# Fitting a nanobody to a cupin surface

The site posed a problem of mixed chemistry. On this cupin domain protein from Eubacteriales, nonpolar side chains shared a surface with lysines, glutamates and exposed backbone. A binder had to cover the greasy parts while leaving the polar groups with partners or with water.

The target sequence was: MNLNNNDIIKVANIDNIDEGKEIIAMNKKFKTICFVFDVGKGLPNHTHNGYASVLVYDGSVSLEFVNGEKYELNKGDFMPFDARIEHNVIARSKSKVLVTISESLAE

The starting nanobody was: QVQLVESGGGLVQAGGSLRLSCAASGFTFSLYPMWWYRQAPGKEREWVAAIGPRDGTTWYADSVKGRFTISRDNAKNTVYLQMNSLKPEDTAVYYCNVALLSEDYDIEEYWGQGTQVTVSA

A model of the two together, with the target as the first chain:
């Protein structure tokens, strides 16, 4: 197993992230990214070969899967999911969200 | 290869209407949100409207809310912008836009060439 010295191990204060994106955790097992999305922006349809979660720190988003299932998430909501199913995340209002993705699953 | 081609621009008098189209190819259109932006001479490009995938929810910039309507036809891989009650301030090159996501969660945006809308007094 290869240790990556790009790991991020420090305190992050989400209140201080005001725009764009910031990687707040990165290691061999998972990555967490804070996104600030204006209304209608978000993560377009994609997959990740692993598991993920969305935490709505502020605002509101929708999480839609390719099969048409759609989840409305508001401030404080946490939604874990299988990221191998194609999905998007669309901000319904100006939002700040934490997205965690796992390492890729072994084949 | 992602391609976006806008059309439908032109010269119109204030109070008139135009309908813009954006023909898309090179990706699974129905699964992606689409955006319209515009850029007036000497100004920064600004967001105008967005539409979610499939029958997605629509969003509008305050300056166009109530006058512009974004829509999509997934069978034709086309997004539309219906512009009513046009004002000289709406004069701009209009661009459609789509974003793809890399495995590192970087956003890669694609733009059309733009279509000119000119609104005369």
């Amino acid at each position: 197993m290869n240790l990556n010295n790009n790991d991020i191990i420090k305190v992050a204060n989400i209140d201080n992230i005001d725009e764009g994106k910031e990687i707040i955790a990165m290691n061999k097992k998972f990555k967490t990214i804070c996104f600030v999305f204006d209304v209608g922006k978000g993560l377009p349809n994609h997959t990740h070969n692993g598991y993920a979660s969305v935490l709505v720190y502020d605002g509101s988003v929708s999480l839609e899967f390719v099969n048409g299932e759609k989840y409305e998430l508001n401030k404080g909501d946490f939604m874990p999911f299988d990221a191998r199913i194609e999905h998007n995340v669309i901000a319904r209002s100006k939002s700040k969200v934490l997205v965690t993705i796992s390492e890729s699953l072994a084949e | 290869q992602v391609q976006l081609v806008e059309s439908g621009g032109g010269l119109v008098q204030a109070g008139g209407s135009l309908r813009l189209s954006c023909a898309a190819s090179g990706f699974t259109f129905s699964l992606y949100p689409m955006w319209w932006y515009r850029q007036a001479p000497g100004k920064e490009r600004e967001w105008v409207a967005a539409i979610g995938p499939r029958d997605g929810t629509t969003w509008y910039a305050d300056s166009v809310k109530g006058r512009f309507t974004i829509s999509r036809d997934n069978a034709k891989n086309t997004v539309y912008l219906q512009m009513n009650s046009l004002k000289p301030e709406d004069t701009a090159v209009y661009y459609c836009n789509v974003a793809l996501l890399s495995e590192d969660y970087d956003i890669e945006e694609y733009w059309g060439q733009g279509t000119q809308v000119t609104v005369s007094a």

All structures and outcomes here were computed, and none was checked by experiment. Numbering runs sequentially along each chain, not by an antibody scheme.

At the start, the binder's CDR3 loop set Y105 among target I33, F35, L43, H46 and I101. CDR1 lay against target P44, CDR2 reached I90 and R92, and the framework met V39 and K41. Each candidate was built on the best design so far, the incumbent.

## L to E at position 31, W to V at position 59, A to F at position 99

Grafting these substitutions onto the incumbent loosened its predicted grip. In CDR2, W59 had rested on target I90 and R92, while L31 in CDR1 and A99 in CDR3 only brushed the surface. Valine offers much less area than tryptophan, but no reliable pose emerged, and the blame could not be divided.

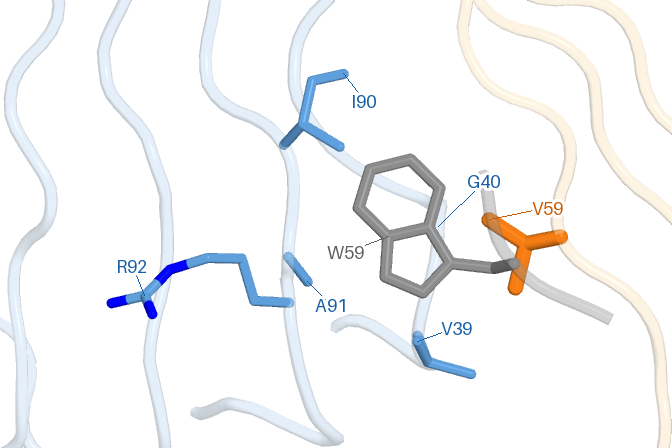
W to V at position 59 is shown near target I90 and R92, with the old side chain gray, the new one orange and target residues blue. Each close-up shows one of several predicted models, with close polar atoms joined by dashes; the text goes by what most predictions agree on, which may be fewer bonds.

## L to E at position 31, W to Y at position 59

With E31 and Y59, the binder was expected to bind less tightly. Keeping a ring at position 59 was not enough to give a trustworthy pose. Glutamate at position 31 might have been repelled by nearby target E86, though it was never tried alone.

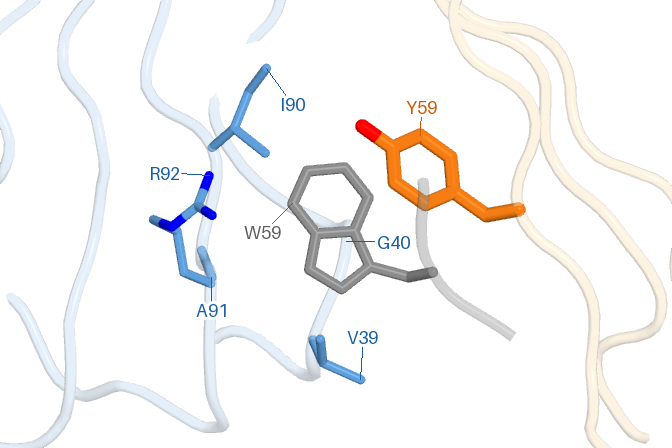
W to Y at position 59 is shown near target V39, I90 and R92.

## Y to N at position 32, P to I at position 53, Y to F at position 105

The outcome of this trio was a predicted loss of binding. Binder Y32 had leaned on target P44, and P53 in CDR2 had grazed N45 and N88. Phenylalanine lacks the hydroxyl with which Y105 hydrogen-bonded to target H46, one possible cause in a candidate that could not be placed confidently.

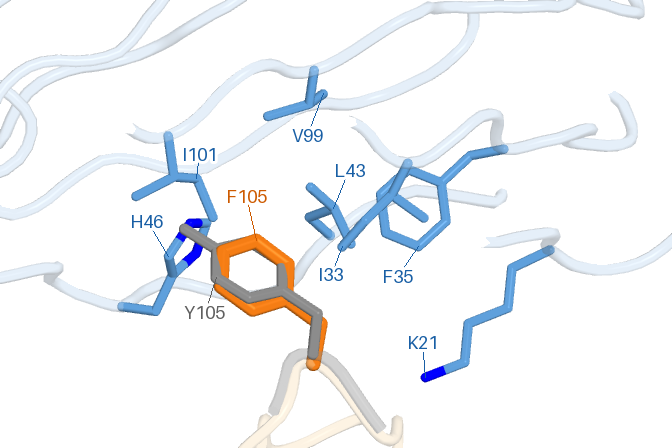
Y to F at position 105 is shown among target I33, F35, L43 and H46.

## T to S at position 57

Scoring serine at position 57 suggested essentially unchanged binding, and the incumbent stayed. In CDR2, threonine had skimmed target K70, and serine skimmed both E64 and K70. Binder R54 also settled against target V66. The lost methyl apparently mattered little here.

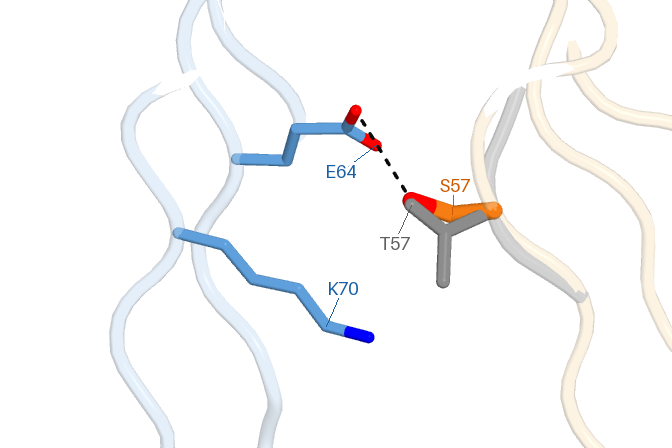
T to S at position 57 is shown near target E64 and K70, with the old binder laid onto the new pose.

## D to S at position 104, Y to N at position 105

The binder with S104 and N105 was a weaker predicted hit than the incumbent. D104 had only approached target K21 and K31, whereas Y105 had been extensively packed. That made the missing ring the likelier cause, although there was no dependable pose to inspect.

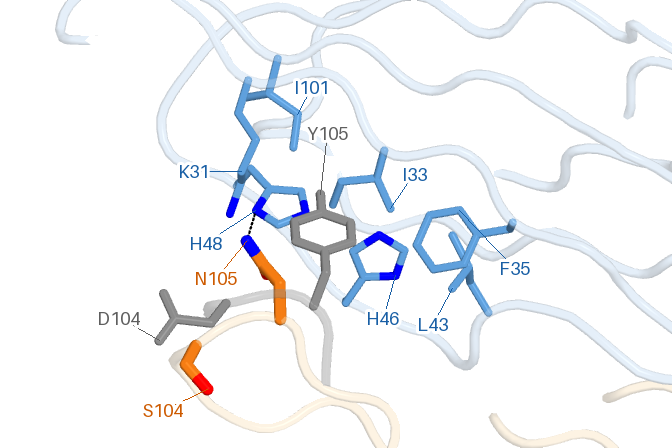
D to S at position 104 and Y to N at position 105 are shown near target K31, F35 and H46.

## A to Y at position 99, I to R at position 107

Predicted binding deteriorated after these CDR3 substitutions. A99 had sat close to target P44, and I107 had rested on L43. Either added bulk or a charge beside nonpolar surface could have hurt, and the uncertain pose left the question open.

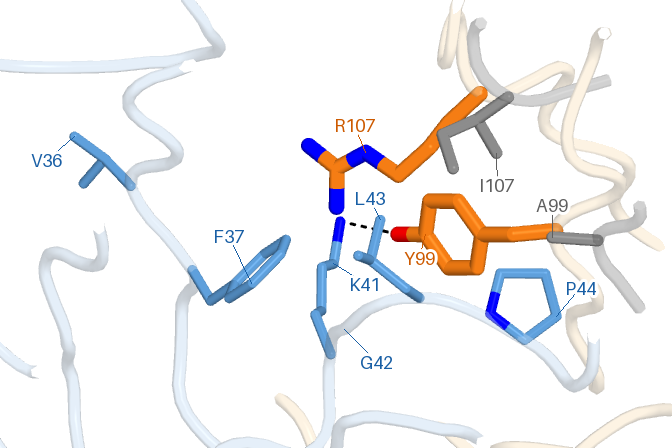
A to Y at position 99 and I to R at position 107 are shown near target F37, L43 and P44.

## D to Y at position 106

Grafting Y106 onto the incumbent left its modelled grip about the same, and the substitution was not kept. This CDR3 position traded a salt bridge with target K21 for packing against the same lysine. Lysine offers both a charged tip and a hydrocarbon stem, which may explain the even exchange.

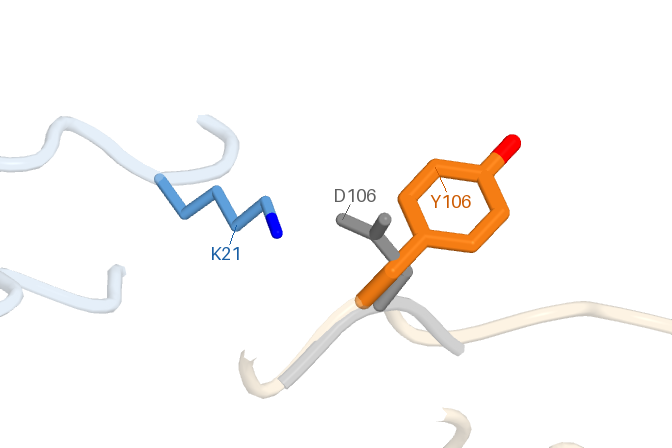
D to Y at position 106 is shown beside target K21.

## Y to N at position 105

With N105 alone, the binder was expected to bind less tightly. Tyrosine had covered a nonpolar patch while hydrogen-bonding to target H46, and without it no credible pose remained. A short, polar amide probably could not replace that ring.

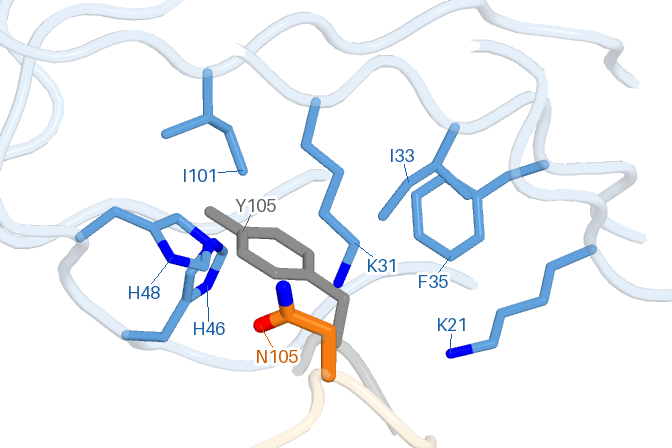
Y to N at position 105 is shown among target I33, F35, H46 and I101.

## P to N at position 33, R to I at position 54

The outcome of this pair was a predicted gain in binding, and it became the incumbent. In CDR2, I54 packed against target V66, which arginine had only grazed. In CDR1, N33 exchanged proline's packing on target P44 and I90 for light contacts that included N45 and N88. Binder W59 lost its contact with target R92. A nonpolar partner for V66 plausibly helped, but neither substitution was isolated.

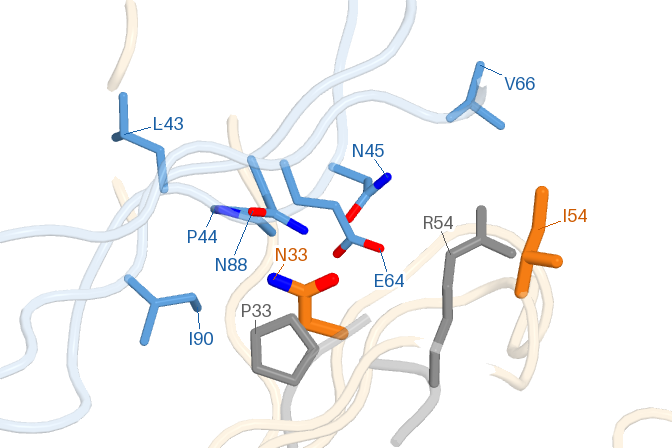
P to N at position 33 and R to I at position 54 are shown near target P44, V66, N88 and I90.

## I to Y at position 54, L to F at position 100, L to I at position 101

Scoring these substitutions suggested far better binding, and all were carried forward. Where isoleucine had met target V66, Y54 spread across E64, F65, V66, E86 and H87, hydrogen-bonding to E86 and the backbone of H87. A ring with a polar tip seemed well suited to that mixed surface.

In CDR3, F100 stayed marginal, binder I101 added target L43 to its contacts with P44 and H46, and I107 lost its packing. Hydrogen bonds also appeared from the binder's L31 backbone to target N45, from N33 to N88, and from Y37 to K41. Y54 showed the largest change in contacts, but the credit belonged to the set.

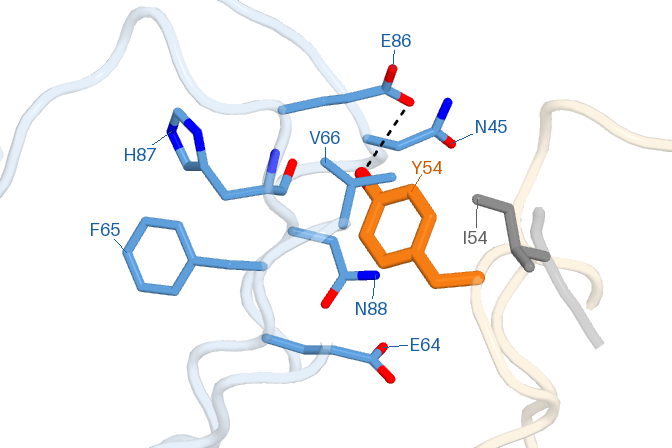
I to Y at position 54 is shown among target E64, F65, V66, E86 and H87.

## Y to E at position 32

The binder with E32 was a stronger predicted hit and replaced the incumbent. Tyrosine had pressed on target N45, which glutamate hardly reached. Binder Y54 now hydrogen-bonded to N45 and switched from the side chain of target E86 to its backbone. Meanwhile, N33 lost its bond to target N88, and A99 eased off P44. The benefit may have come indirectly, through this rearrangement.

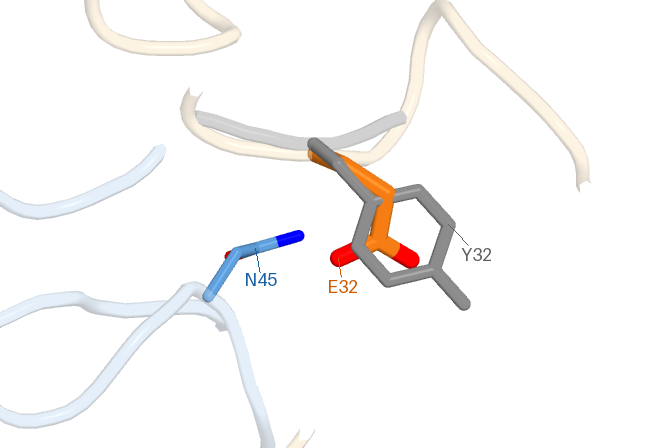
Y to E at position 32 is shown beside target N45.

## Y to N at position 105, revisited

Predicted binding deteriorated sharply when N105 was tried in this incumbent. Y105 had retained its packing and its bonds to target H46 and K21, and removing it again left no reliable pose. The gains elsewhere evidently could not compensate.

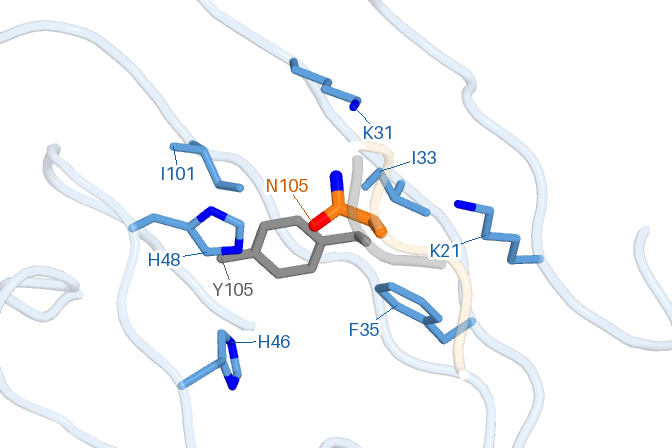
Y to N at position 105 is shown near target K21, I33, F35 and H46.

## A to I at position 99

Grafting I99 onto the incumbent greatly loosened its predicted grip. Isoleucine packed on target P44 more fully than alanine had, but binder L31 lost its backbone bond to N45, N33 left N88, and W35 left I90. Although Y54 regained a bond to target E86, the extra bulk seemed to displace CDR1.

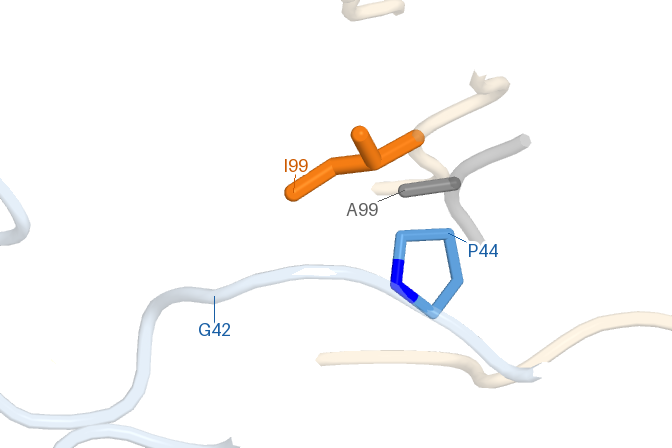
A to I at position 99 is shown near target G42 and P44.

## N to K at position 33, P to A at position 53

With K33 and A53, the binder was expected to bind much less tightly. N33 had hydrogen-bonded to the backbone of target N45 and lain against N88, while P53 packed on N45. Lysine may have been too long, or alanine too small and flexible, but no convincing pose emerged to distinguish them.

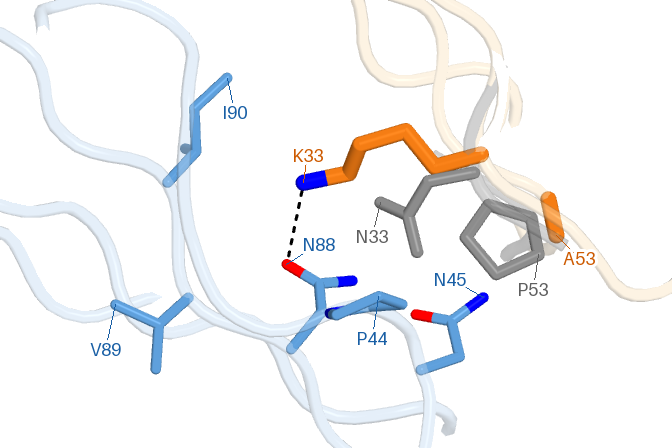
N to K at position 33 and P to A at position 53 are shown near target P44, N45 and N88.

## L to I at position 31, E to S at position 109

The outcome of this pair was a large predicted loss of binding. S109 in CDR3 gave up glutamate's salt bridge with target K41. I31 lost the backbone bond to target N45, and the binder's N33 bond and P53 packing there went too. Either site could have been responsible.

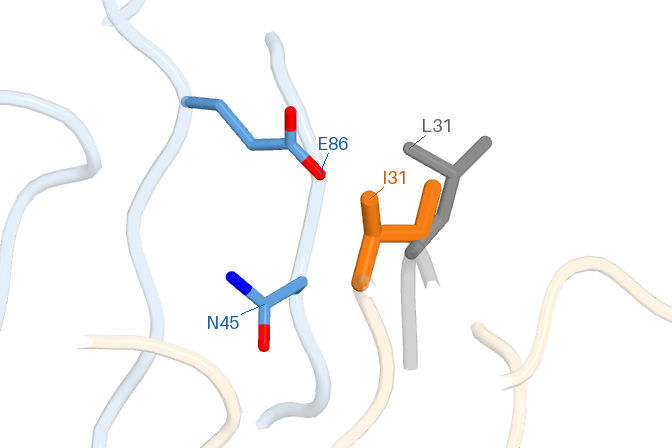
L to I at position 31 is shown near target N45 and E86.

## D to W at position 55, D to E at position 106, I to L at position 107

Scoring this candidate suggested far poorer binding. Locally it looked attractive. W55 in CDR2 reached target E64, G68 and the V66 backbone, where aspartate had made no lasting contact. E106 kept the salt bridge to target K21, and L107 met P44. However, binder Y54 lost its bond to the target E86 backbone and its packing on H87, and W59 left E64. The new contacts may have displaced more valuable ones.

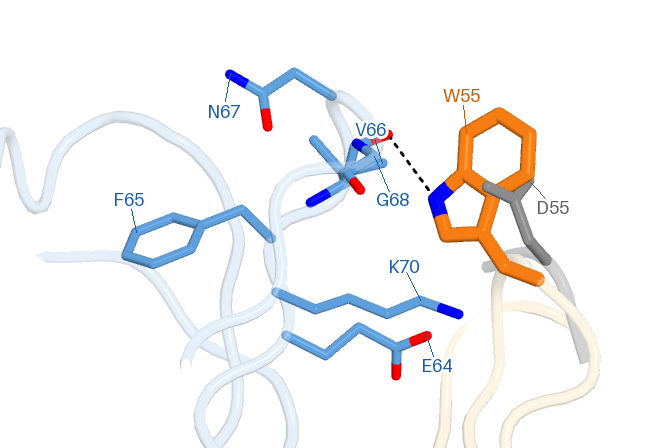
D to W at position 55 is shown near target E64, V66 and G68.

## N to F at position 33

The binder with F33 was a much weaker predicted hit than the incumbent. The ring rested on target I90 but could not replace asparagine's bond to the N45 backbone. Binder W35 also lost target I90, and Y54 lost H87. A compact polar side chain appeared to fit better.

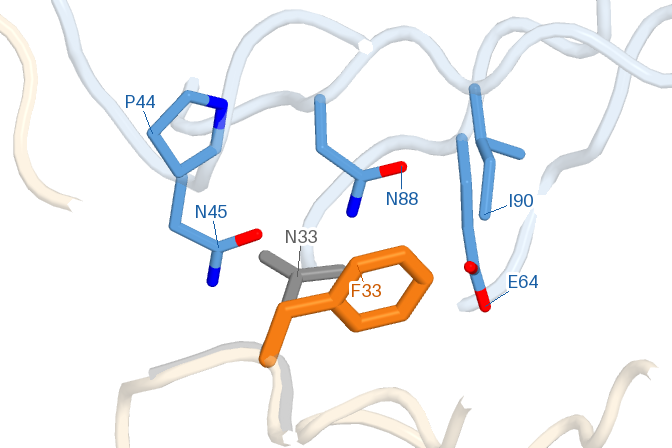
N to F at position 33 is shown near target N45, N88 and I90.

## L to Y at position 31

Predicted binding remained comparable with Y31, so the incumbent stayed. Tyrosine preserved the backbone bond to target N45 and added packing on N45, H46 and E86, while binder Y54 lost its hold on target H87. Those changes may have cancelled out.

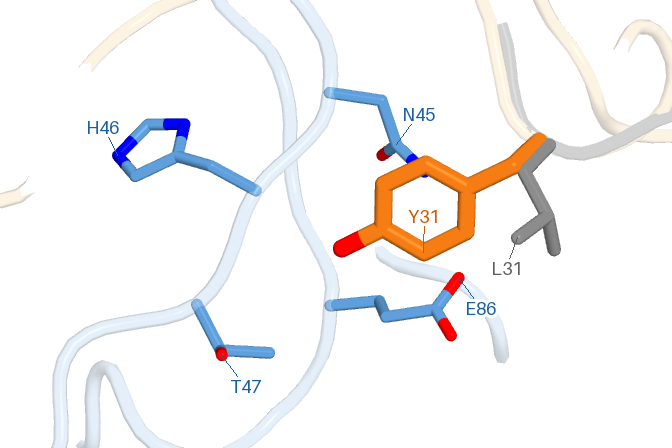
L to Y at position 31 is shown near target N45, H46 and E86.

## What this target wanted

The best design was the incumbent established by Y to E at position 32. It carried the new residues E32, N33, Y54, F100 and I101, had a confidently modelled interface, and was predicted to bind far better than the start.

Its sequence was: QVQLVESGGGLVQAGGSLRLSCAASGFTFSLENMWWYRQAPGKEREWVAAIGPYDGTTWYADSVKGRFTISRDNAKNTVYLQMNSLKPEDTAVYYCNVAFISEDYDIEEYWGQGTQVTVSA

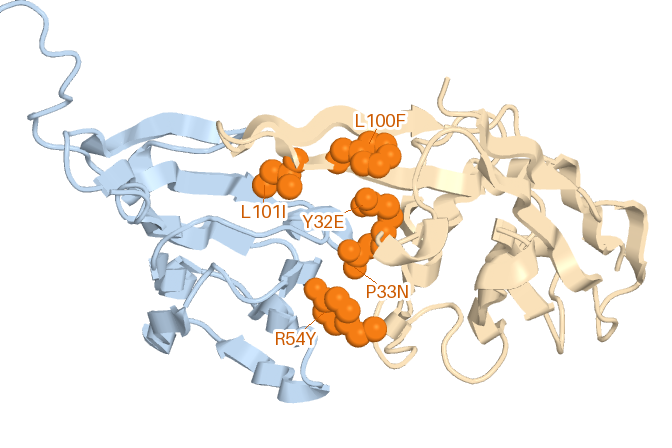
The whole final complex is shown with the target pale blue, the binder pale orange and side chains that differ from the start as orange spheres.

The predictions favored tyrosines that combined packing with hydrogen bonding. Binder Y105 covered the nonpolar patch beside target H46, and Y54, introduced as part of a group, spanned E64 to V66, E86 and H87. Around target N45, they favored a compact amide at binder position 33, accompanied by P53 and a backbone bond from position 31, which leucine or tyrosine could supply. Glutamate was preferred to tyrosine at position 32.

In the final model, binder W35, W47, W59 and I101 supplied further packing, and Y37 and T57 added hydrogen bonds. The acidic D104, D106 and E109 paired with target K31, K21 and K41, respectively, although the charge at 106 had been replaceable in the starting design.

The predictions argued against asparagine at binder position 105, a large ring at 33, and bulk in place of alanine at 99. They also cautioned against buying a new contact at the expense of the network around target N45 and H87.